# Interface variants of a nanobody against an acylphosphatase

The target was the acylphosphatase of *Thiobacillus denitrificans*, a small enzyme that hydrolyses acyl phosphates. The modelled binding site covered a helical face, an adjoining loop and the edges of nearby strands.

Target sequence: MKTLHLQIEGRVQGVWFRESMRREAERLGVDGWVRNRPDGSVEAVVQGTDEAVAALVAWAKMGPPLAHVERVDLSETEGEYSGFEKRSD

Starting nanobody (VHH) sequence: EVQLVESGGGLVQPGGSLTLSCAASGFTVSRYYDAWYRQAPGKKRELVAGITSSGRTYYMDSVKGRFTISRDNAKNSVYLQMNSLRAEDTAVYYCATIRLLGGSSGSNEDVYVLWGQGTLVTVSS

A model of the two together, with the target as the first chain:
Amino acid sequence: MKTLHLQIEGRVQGVWFRESMRREAERLGVDGWVRNRPDGSVEAVVQGTDEAVAALVAWAKMGPPLAHVERVDLSETEGEYSGFEKRSD
Amino acid sequence: EVQLVESGGGLVQPGGSLTLSCAASGFTVSRYYDAWYRQAPGKKRELVAGITSSGRTYYMDSVKGRFTISRDNAKNSVYLQMNSLRAEDTAVYYCATIRLLGGSSGSNEDVYVLWGQGTLVTVSS
């Protein structure tokens, strides 16, 4: 079981990023949340098996079709999550 | 040293079938999450199917029930059986192995994807 914080930078807001990530997380069985940040980045927490989390991060590095992802910074974090929530910005 | 090599692509009619193969060398493929991705012209690369080290499988919605990912540990290879092919399945298909990197001691985490060179699948009447 792995819990990671993601800081996702680039042209990543206004491109369906949060909803696309929620759909991928459901498909992979990953819990957590995603939100837009005021600085234009996307922030997420992802929790699941090592392999499911790795797969979701690999997706995030590409992003949805209209996104241009420049960097994804990862760090370990804590928490208990059930389901994957698209949070309000 | 380490590589993935895809084969089995080609031209097929709608409704047809193809089996893609991915041979791994320089590492043991069954220890990792292996996946097939595809990239159609003008589109971004997308995850098609994946298989965990324990053998659990995942599929994108549009291929579920039509495609099957599998692994043969004796041949160090990953396969994608594609049935009921449609024009929308036309793409270059890439084999990938995904690793979570980083330490439990607070080192930065990262995800590394080893890619093959791709094999073209064309579904056309």

All structures and binding effects were computed and would need confirmation by experiment. Residues are numbered sequentially along each chain, without an antibody numbering scheme.

In the starting model, the binder's CDR3 loop lay across target A54, A55, V57 and A58, and reached K2 and K61. CDR1 and CDR2 met target E51, while the framework contacted target R27, M62 and the loop after M62. Each variant was made from, and compared with, the best design at that point, called the parent sequence.

## The helical face around target E51 and A58

The first variant was Y33K/V113I. Binder Y33, in CDR1, had rested against target E51 and A55, while V113, in CDR3, had only grazed target A58. The predicted verdict was greatly reduced binding. The variant could not be placed reliably on the target, and the effects of its two mutations could not be separated.

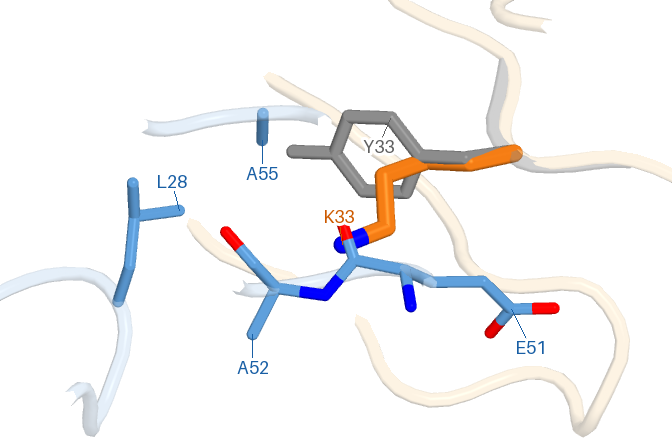
Y33K overlaid on the parent pose near target L28, E51, A52 and A55, with the old side chain gray, the new one orange and target residues blue. Here and below, any dashes link polar atoms that lie close in one sampled model; the text goes by what most predictions agree on, which may be fewer bonds.

Y33R changed only the tyrosine lying against target E51 and A55. It appeared to impair predicted binding severely, and no dependable pose emerged. Although arginine could in principle pair with E51, a flexible, charged chain probably made a poor substitute for a flat ring over the methyl group of A55.

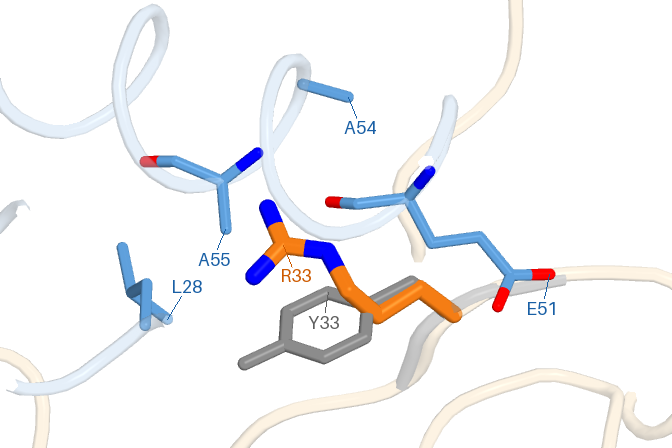
Y33R overlaid on the parent pose, with target L28, E51, A54 and A55.

Y59W/V111W enlarged a CDR2 tyrosine that had brushed target R27 and a CDR3 valine seated against target A54, V57 and A58. With both tryptophans present, the binder's hold was predicted to loosen greatly. The binding geometry was uncertain. Tryptophan may have been too large for the valine's seat, although Y59W could also have contributed.

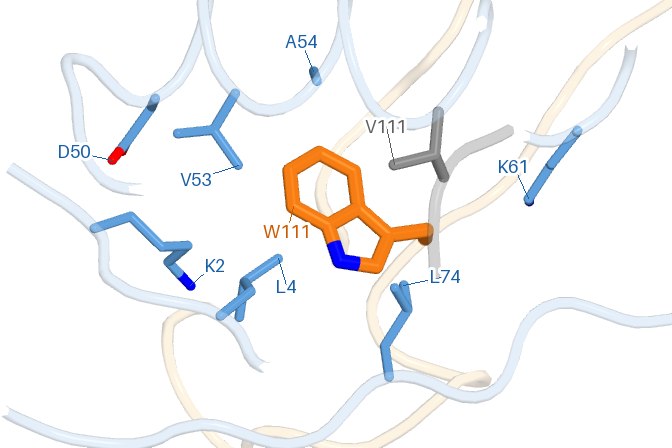
V111W with target K2, L4, D50, V53, A54, K61 and L74.

S53L/V113W replaced a CDR2 serine that had hydrogen-bonded to target E51 through both backbone and side chain, along with the valine at the edge of target A58. In the model, the pair rendered the binder far less sticky toward the target. No reliable complex was obtained. Loss of the serine hydroxyl and crowding near the helix were both plausible causes.

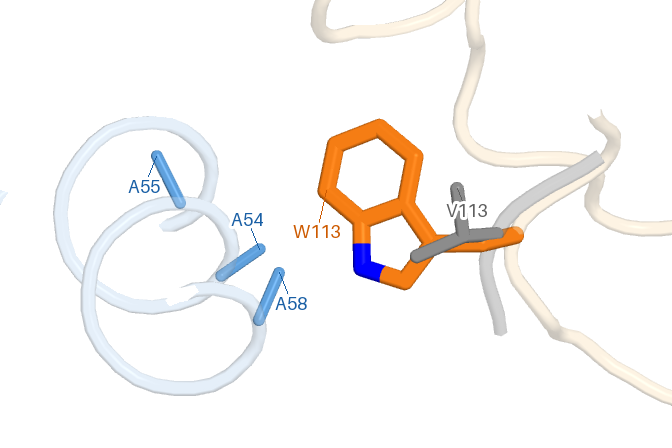
V113W superimposed on the parent pose beside target A54, A55 and A58.

## Between helix and strands at target K2

L100Y altered a CDR3 leucine that had contacted target K2 and D50. The computed outcome was no real change in binding, and the parent sequence was retained. Y100 lay against K2 and hydrogen-bonded to it, but binder E109 lost its salt bridge to that lysine. E109 also gained contact with target S75, while binder T52 left target E51. These gains and losses may have cancelled out.

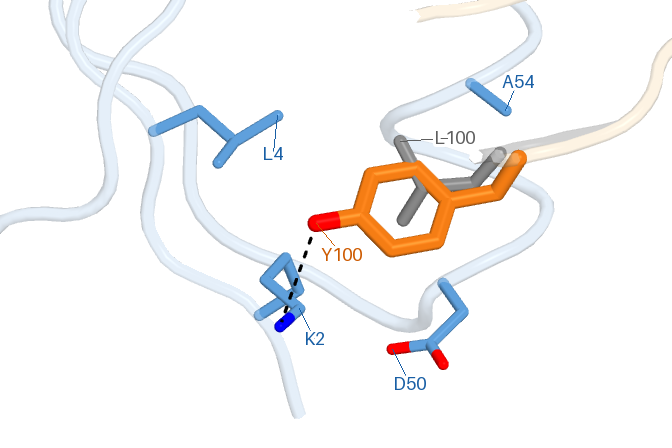
L100Y with target K2, L4, D50 and A54.

L100W/E109D changed the same leucine and shortened a CDR3 glutamate that had paired with target K2, touched L4 and L74, and sat near the like-charged E76. The predicted verdict was improved binding, and this variant became the parent sequence.

W100 spread across target K2, L4, D50, V53, A54 and L74 and hydrogen-bonded to the D50 backbone, whereas D109 scarcely reached L74. Binder N108 gained a hydrogen bond to the L74 backbone, while binder T52 and W115 lost contact with target E51 and M62, respectively. The broad indole probably filled the space between helix and strands better than leucine, though relief of repulsion from E76 could also have helped.

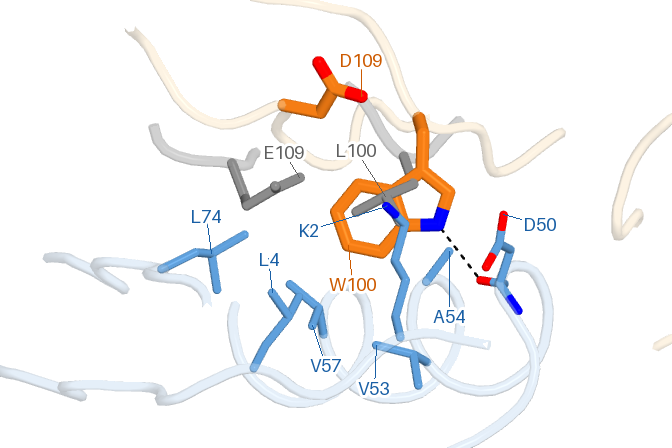
L100W/E109D with target K2, L4, D50, V53, A54, V57 and L74.

## The helices and their charged rim

S53F/D110S replaced the serine bonded to target E51 and a CDR3 aspartate that had formed a salt bridge with target K61. The combination appeared to impair computed binding severely, leaving no well-defined pose. Each mutation removed the polar partner of a charged target residue, so either could have been responsible.

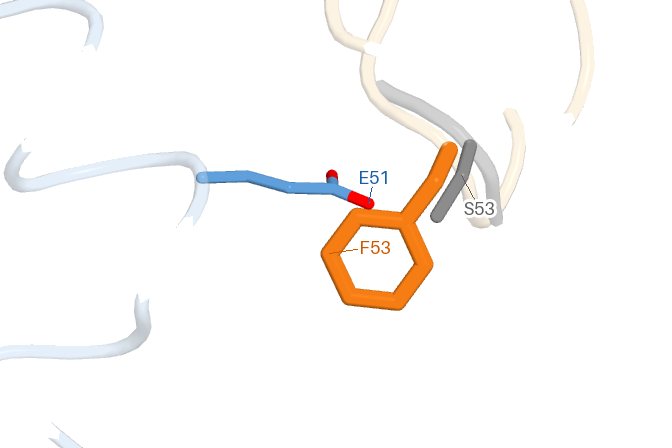
S53F overlaid on the parent pose beside target E51.

Y33W/D110E enlarged the ring that now rested on target A55 and lengthened the acid paired with target K61. With these mutations present, the binder's hold was expected to loosen sharply. Its position on the target could not be assigned with confidence. Since aromatic character and charge were both preserved, the result suggested a size or shape restriction at one or both positions.

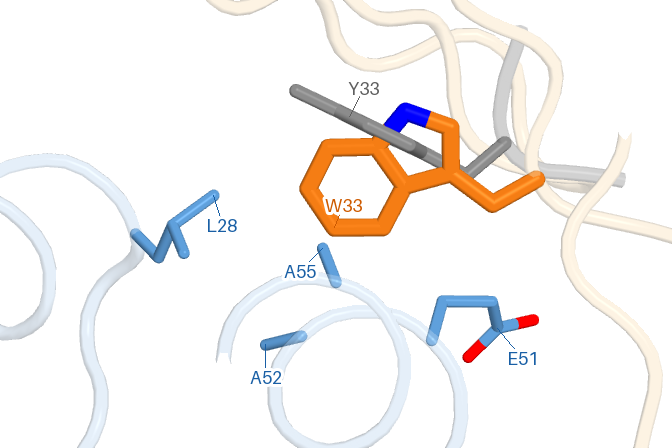
Y33W with target L28, E51, A52 and A55.

Y58Q/V113K changed a CDR2 tyrosine lying against target R27 and L28, together with the valine bordering target A58. The mutations rendered the modelled binder much less sticky, and no trustworthy pose was found. A lysine beside the nonpolar helix surface may have been costly, as may the loss of the ring against L28.

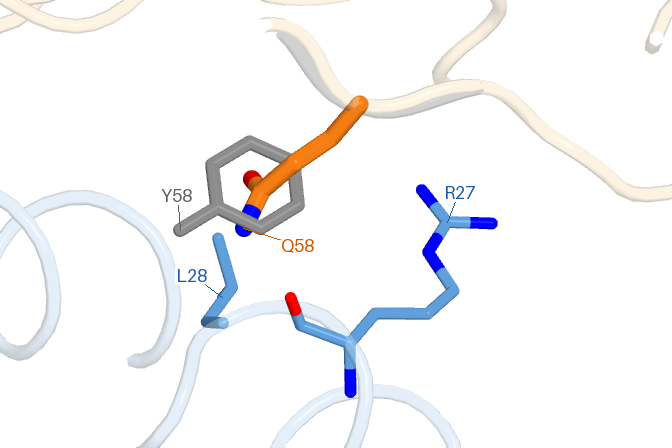
Y58Q superimposed on the parent pose near target R27 and L28.

Y58N/I98M replaced the same tyrosine and a CDR3 isoleucine that had covered target A54, A55 and A58. The predicted outcome was a loss of binding. N58 only skimmed R27 and L28, and M98 retained just A58. Binder V111 also lost contact with A58, and binder N108 lost its bond to target L74. Poorer nonpolar contact at both mutated sites was a likely explanation.

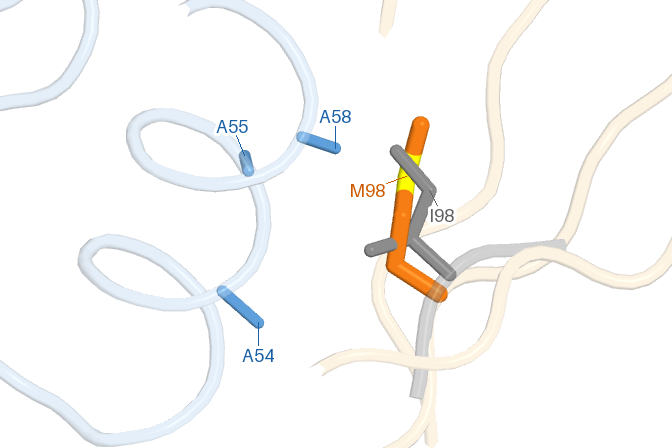
I98M with target A54, A55 and A58.

Y33F removed only the hydroxyl from the CDR1 ring resting on target A55. The computed verdict was greatly improved binding, and the mutation joined L100W/E109D in the parent sequence. F33 contacted both A55 and E51, and its backbone hydrogen-bonded to E51, although binder N108 lost its bond to target L74. Without the hydroxyl, the ring probably settled more comfortably against the helix. A preference for a compact, nonpolar ring was also consistent with the lysine, arginine and tryptophan variants.

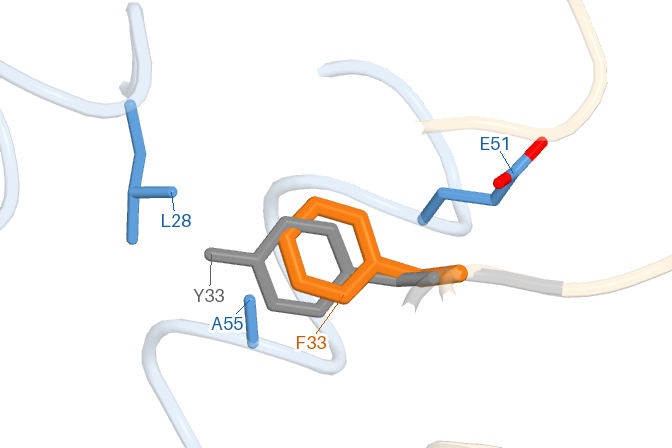
Y33F with target L28, E51 and A55.

Y58D put a short acid in place of the tyrosine against target R27 and L28. It appeared to impair binding in the model. D58 made only marginal contact with either residue, and binder F33 lost both its hydrogen bond and its packing with target E51. Aspartate formed no salt bridge with R27 and presumably lacked the nonpolar surface that suited this patch.

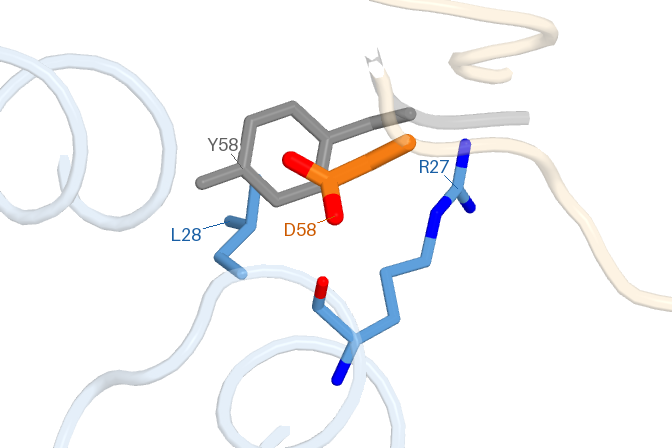
Y58D with target R27 and L28.

S53G/S107T removed the serine side chain bonded to target E51 and altered a CDR3 serine that had no persistent target contact. With this pair present, the binder's hold was predicted to loosen. G53 kept only the backbone bond to E51, and T107 still made no stable contact. Binder F33 lost its own bond to E51, although binder N108 regained its bond to target L74. The weakened network around E51 was the likeliest cause, but S53G was not tested alone.

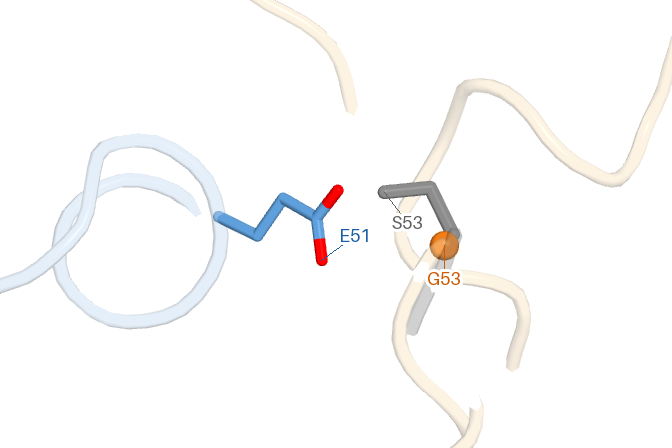
S53G beside target E51.

## CDR3 along the strand edge and helix

N108I/D109E replaced a CDR3 asparagine that had no lasting target contact in this parent sequence, and lengthened the aspartate that had grazed target K2 and L74. The pair rendered the binder stickier in the prediction and was carried forward. I108 lay along target L74, S75 and E76, while the restored E109 formed a salt bridge with K2. Both the added nonpolar surface and the longer reach of glutamate may have contributed.

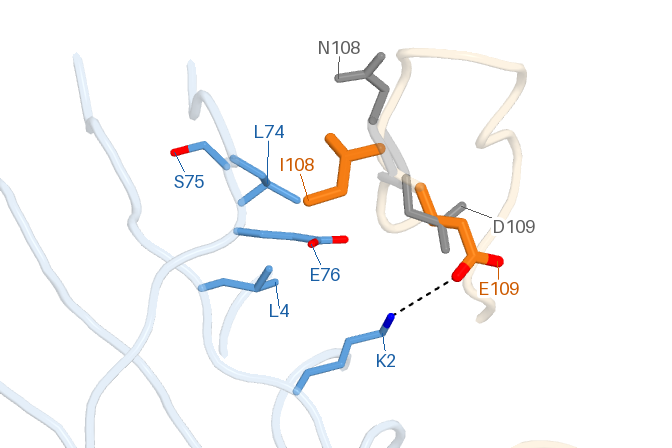
N108I/D109E with target K2, L4, L74, S75 and E76.

I98Y/V111Y placed aromatic rings at two CDR3 positions that had together covered target A54, A55, V57 and A58. The computed outcome was a large loss of binding, with no credible bound arrangement. The small alanine side chains probably let the binder approach so closely that little room remained for tyrosine at one or both positions.

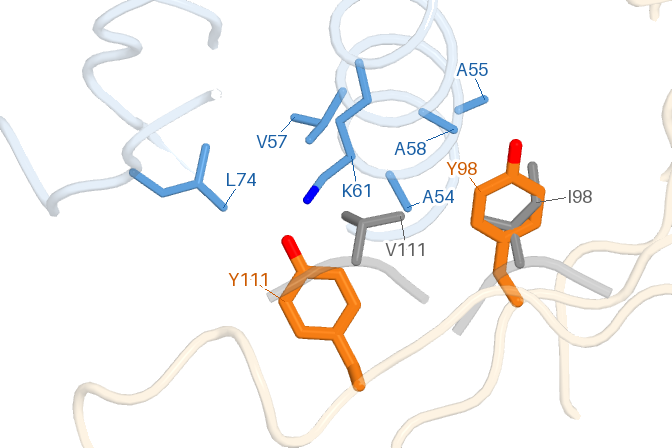
I98Y/V111Y overlaid on the parent pose, with target A54, A55, V57, A58, K61 and L74.

D110W replaced the aspartate paired with target K61. The predicted verdict was greatly reduced binding. W110 lay against target K2, L4, D50, V53 and A54, the surface that binder W100 had occupied. W100 lost K2 and L4 and touched target E51, against which binder F33 no longer packed. Target K61 instead formed a salt bridge with binder E109 and a hydrogen bond with the V111 backbone. The two tryptophans seemed to compete for one site, rearranging CDR3.

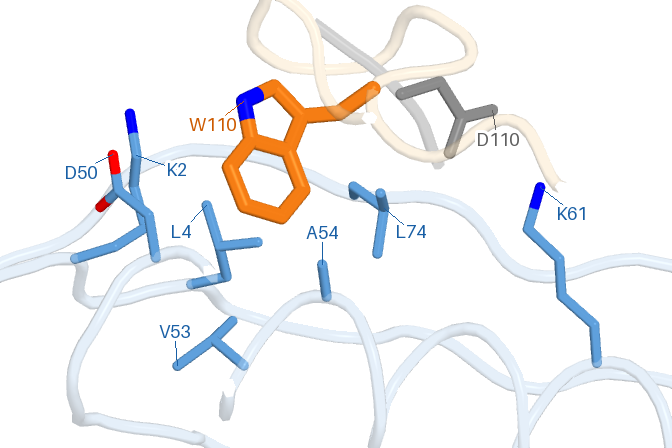
D110W with target K2, L4, D50, V53, A54, K61 and L74.

S53N/E109W changed the serine bonded to target E51 and the glutamate paired with target K2. It appeared to impair predicted binding severely. N53 preserved the hydrogen bonds to E51 and, like binder T52, now packed against it. W109 contacted target K2, L74 and E76 and hydrogen-bonded to E76, but the salt bridge was gone and binder I108 lost its contacts along the strand. Those losses probably outweighed the new interactions, though a cost from S53N could not be excluded.

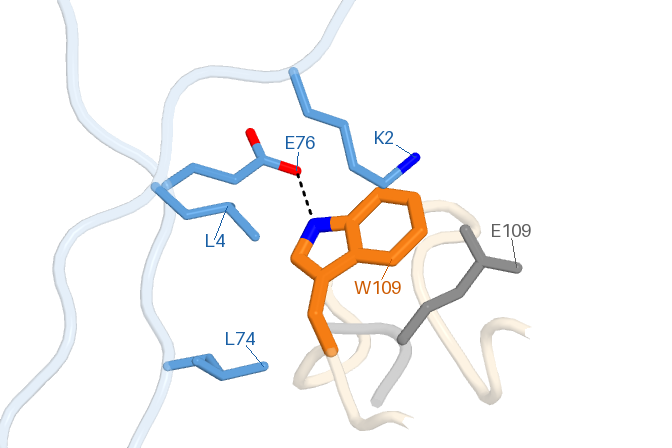
E109W with target K2, L4, L74 and E76.

## The patch at target R27 and L28

Y58V substituted a small, branched side chain for the ring against target R27 and L28. With valine present, the binder's hold was predicted to stay about the same, and the parent sequence was kept. V58 retained contact with R27 alone. Taken with the glutamine, asparagine and aspartate variants, this suggested that nonpolar surface mattered more here than the ring itself.

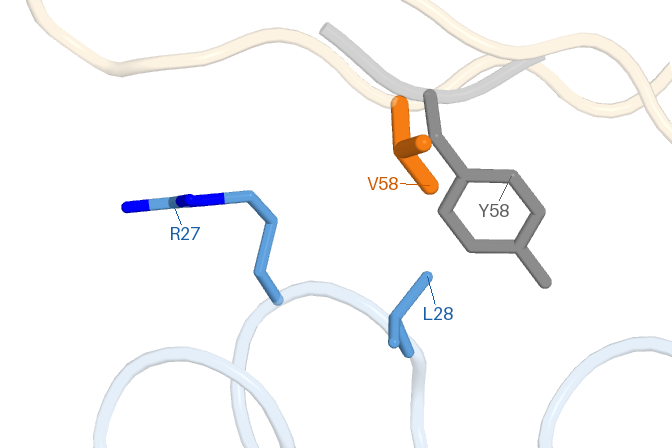
Y58V with target R27 and L28.

## The interface as a whole

The best design was the variant produced by N108I/D109E. It differed from the start by Y33F/L100W/N108I, since position 109 had returned to glutamate. Its predicted binding was far better than that of the starting nanobody, and its interface was modelled with confidence.

Final sequence: EVQLVESGGGLVQPGGSLTLSCAASGFTVSRYFDAWYRQAPGKKRELVAGITSSGRTYYMDSVKGRFTISRDNAKNSVYLQMNSLRAEDTAVYYCATIRWLGGSSGSIEDVYVLWGQGTLVTVSS

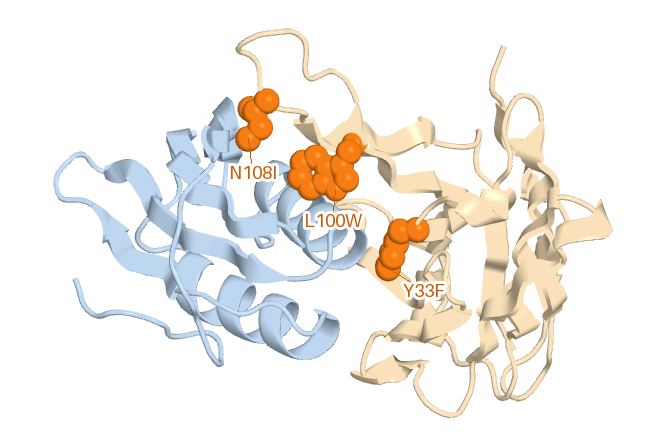
The whole final complex, with the target pale blue, the binder pale orange and side chains that differ from the start as orange spheres.

The predictions favored a nonpolar core with side chains sized to their sites. On the binder, this meant phenylalanine at 33 against target E51 and A55, the clearest single-mutation gain, and the branched I98 and V111 over the alanine-rich helix. Tryptophan at 100 suited the space between helix and strands, and isoleucine at 108 suited the strand edge, although each arrived with a second mutation. Position 58 accepted tyrosine or valine.

Around this core, the predictions favored serine at 53 for target E51, glutamate at 109 for target K2 and aspartate at 110 for target K61. Framework residues Y37 and K44, which were never varied, engaged target M62 and the following loop. The models argued against a positive charge at 33, short polar residues at 58 and tryptophan at 110. Less directly, paired mutations also argued against replacing S53 or placing bulky aromatics at 98, 109 or 111.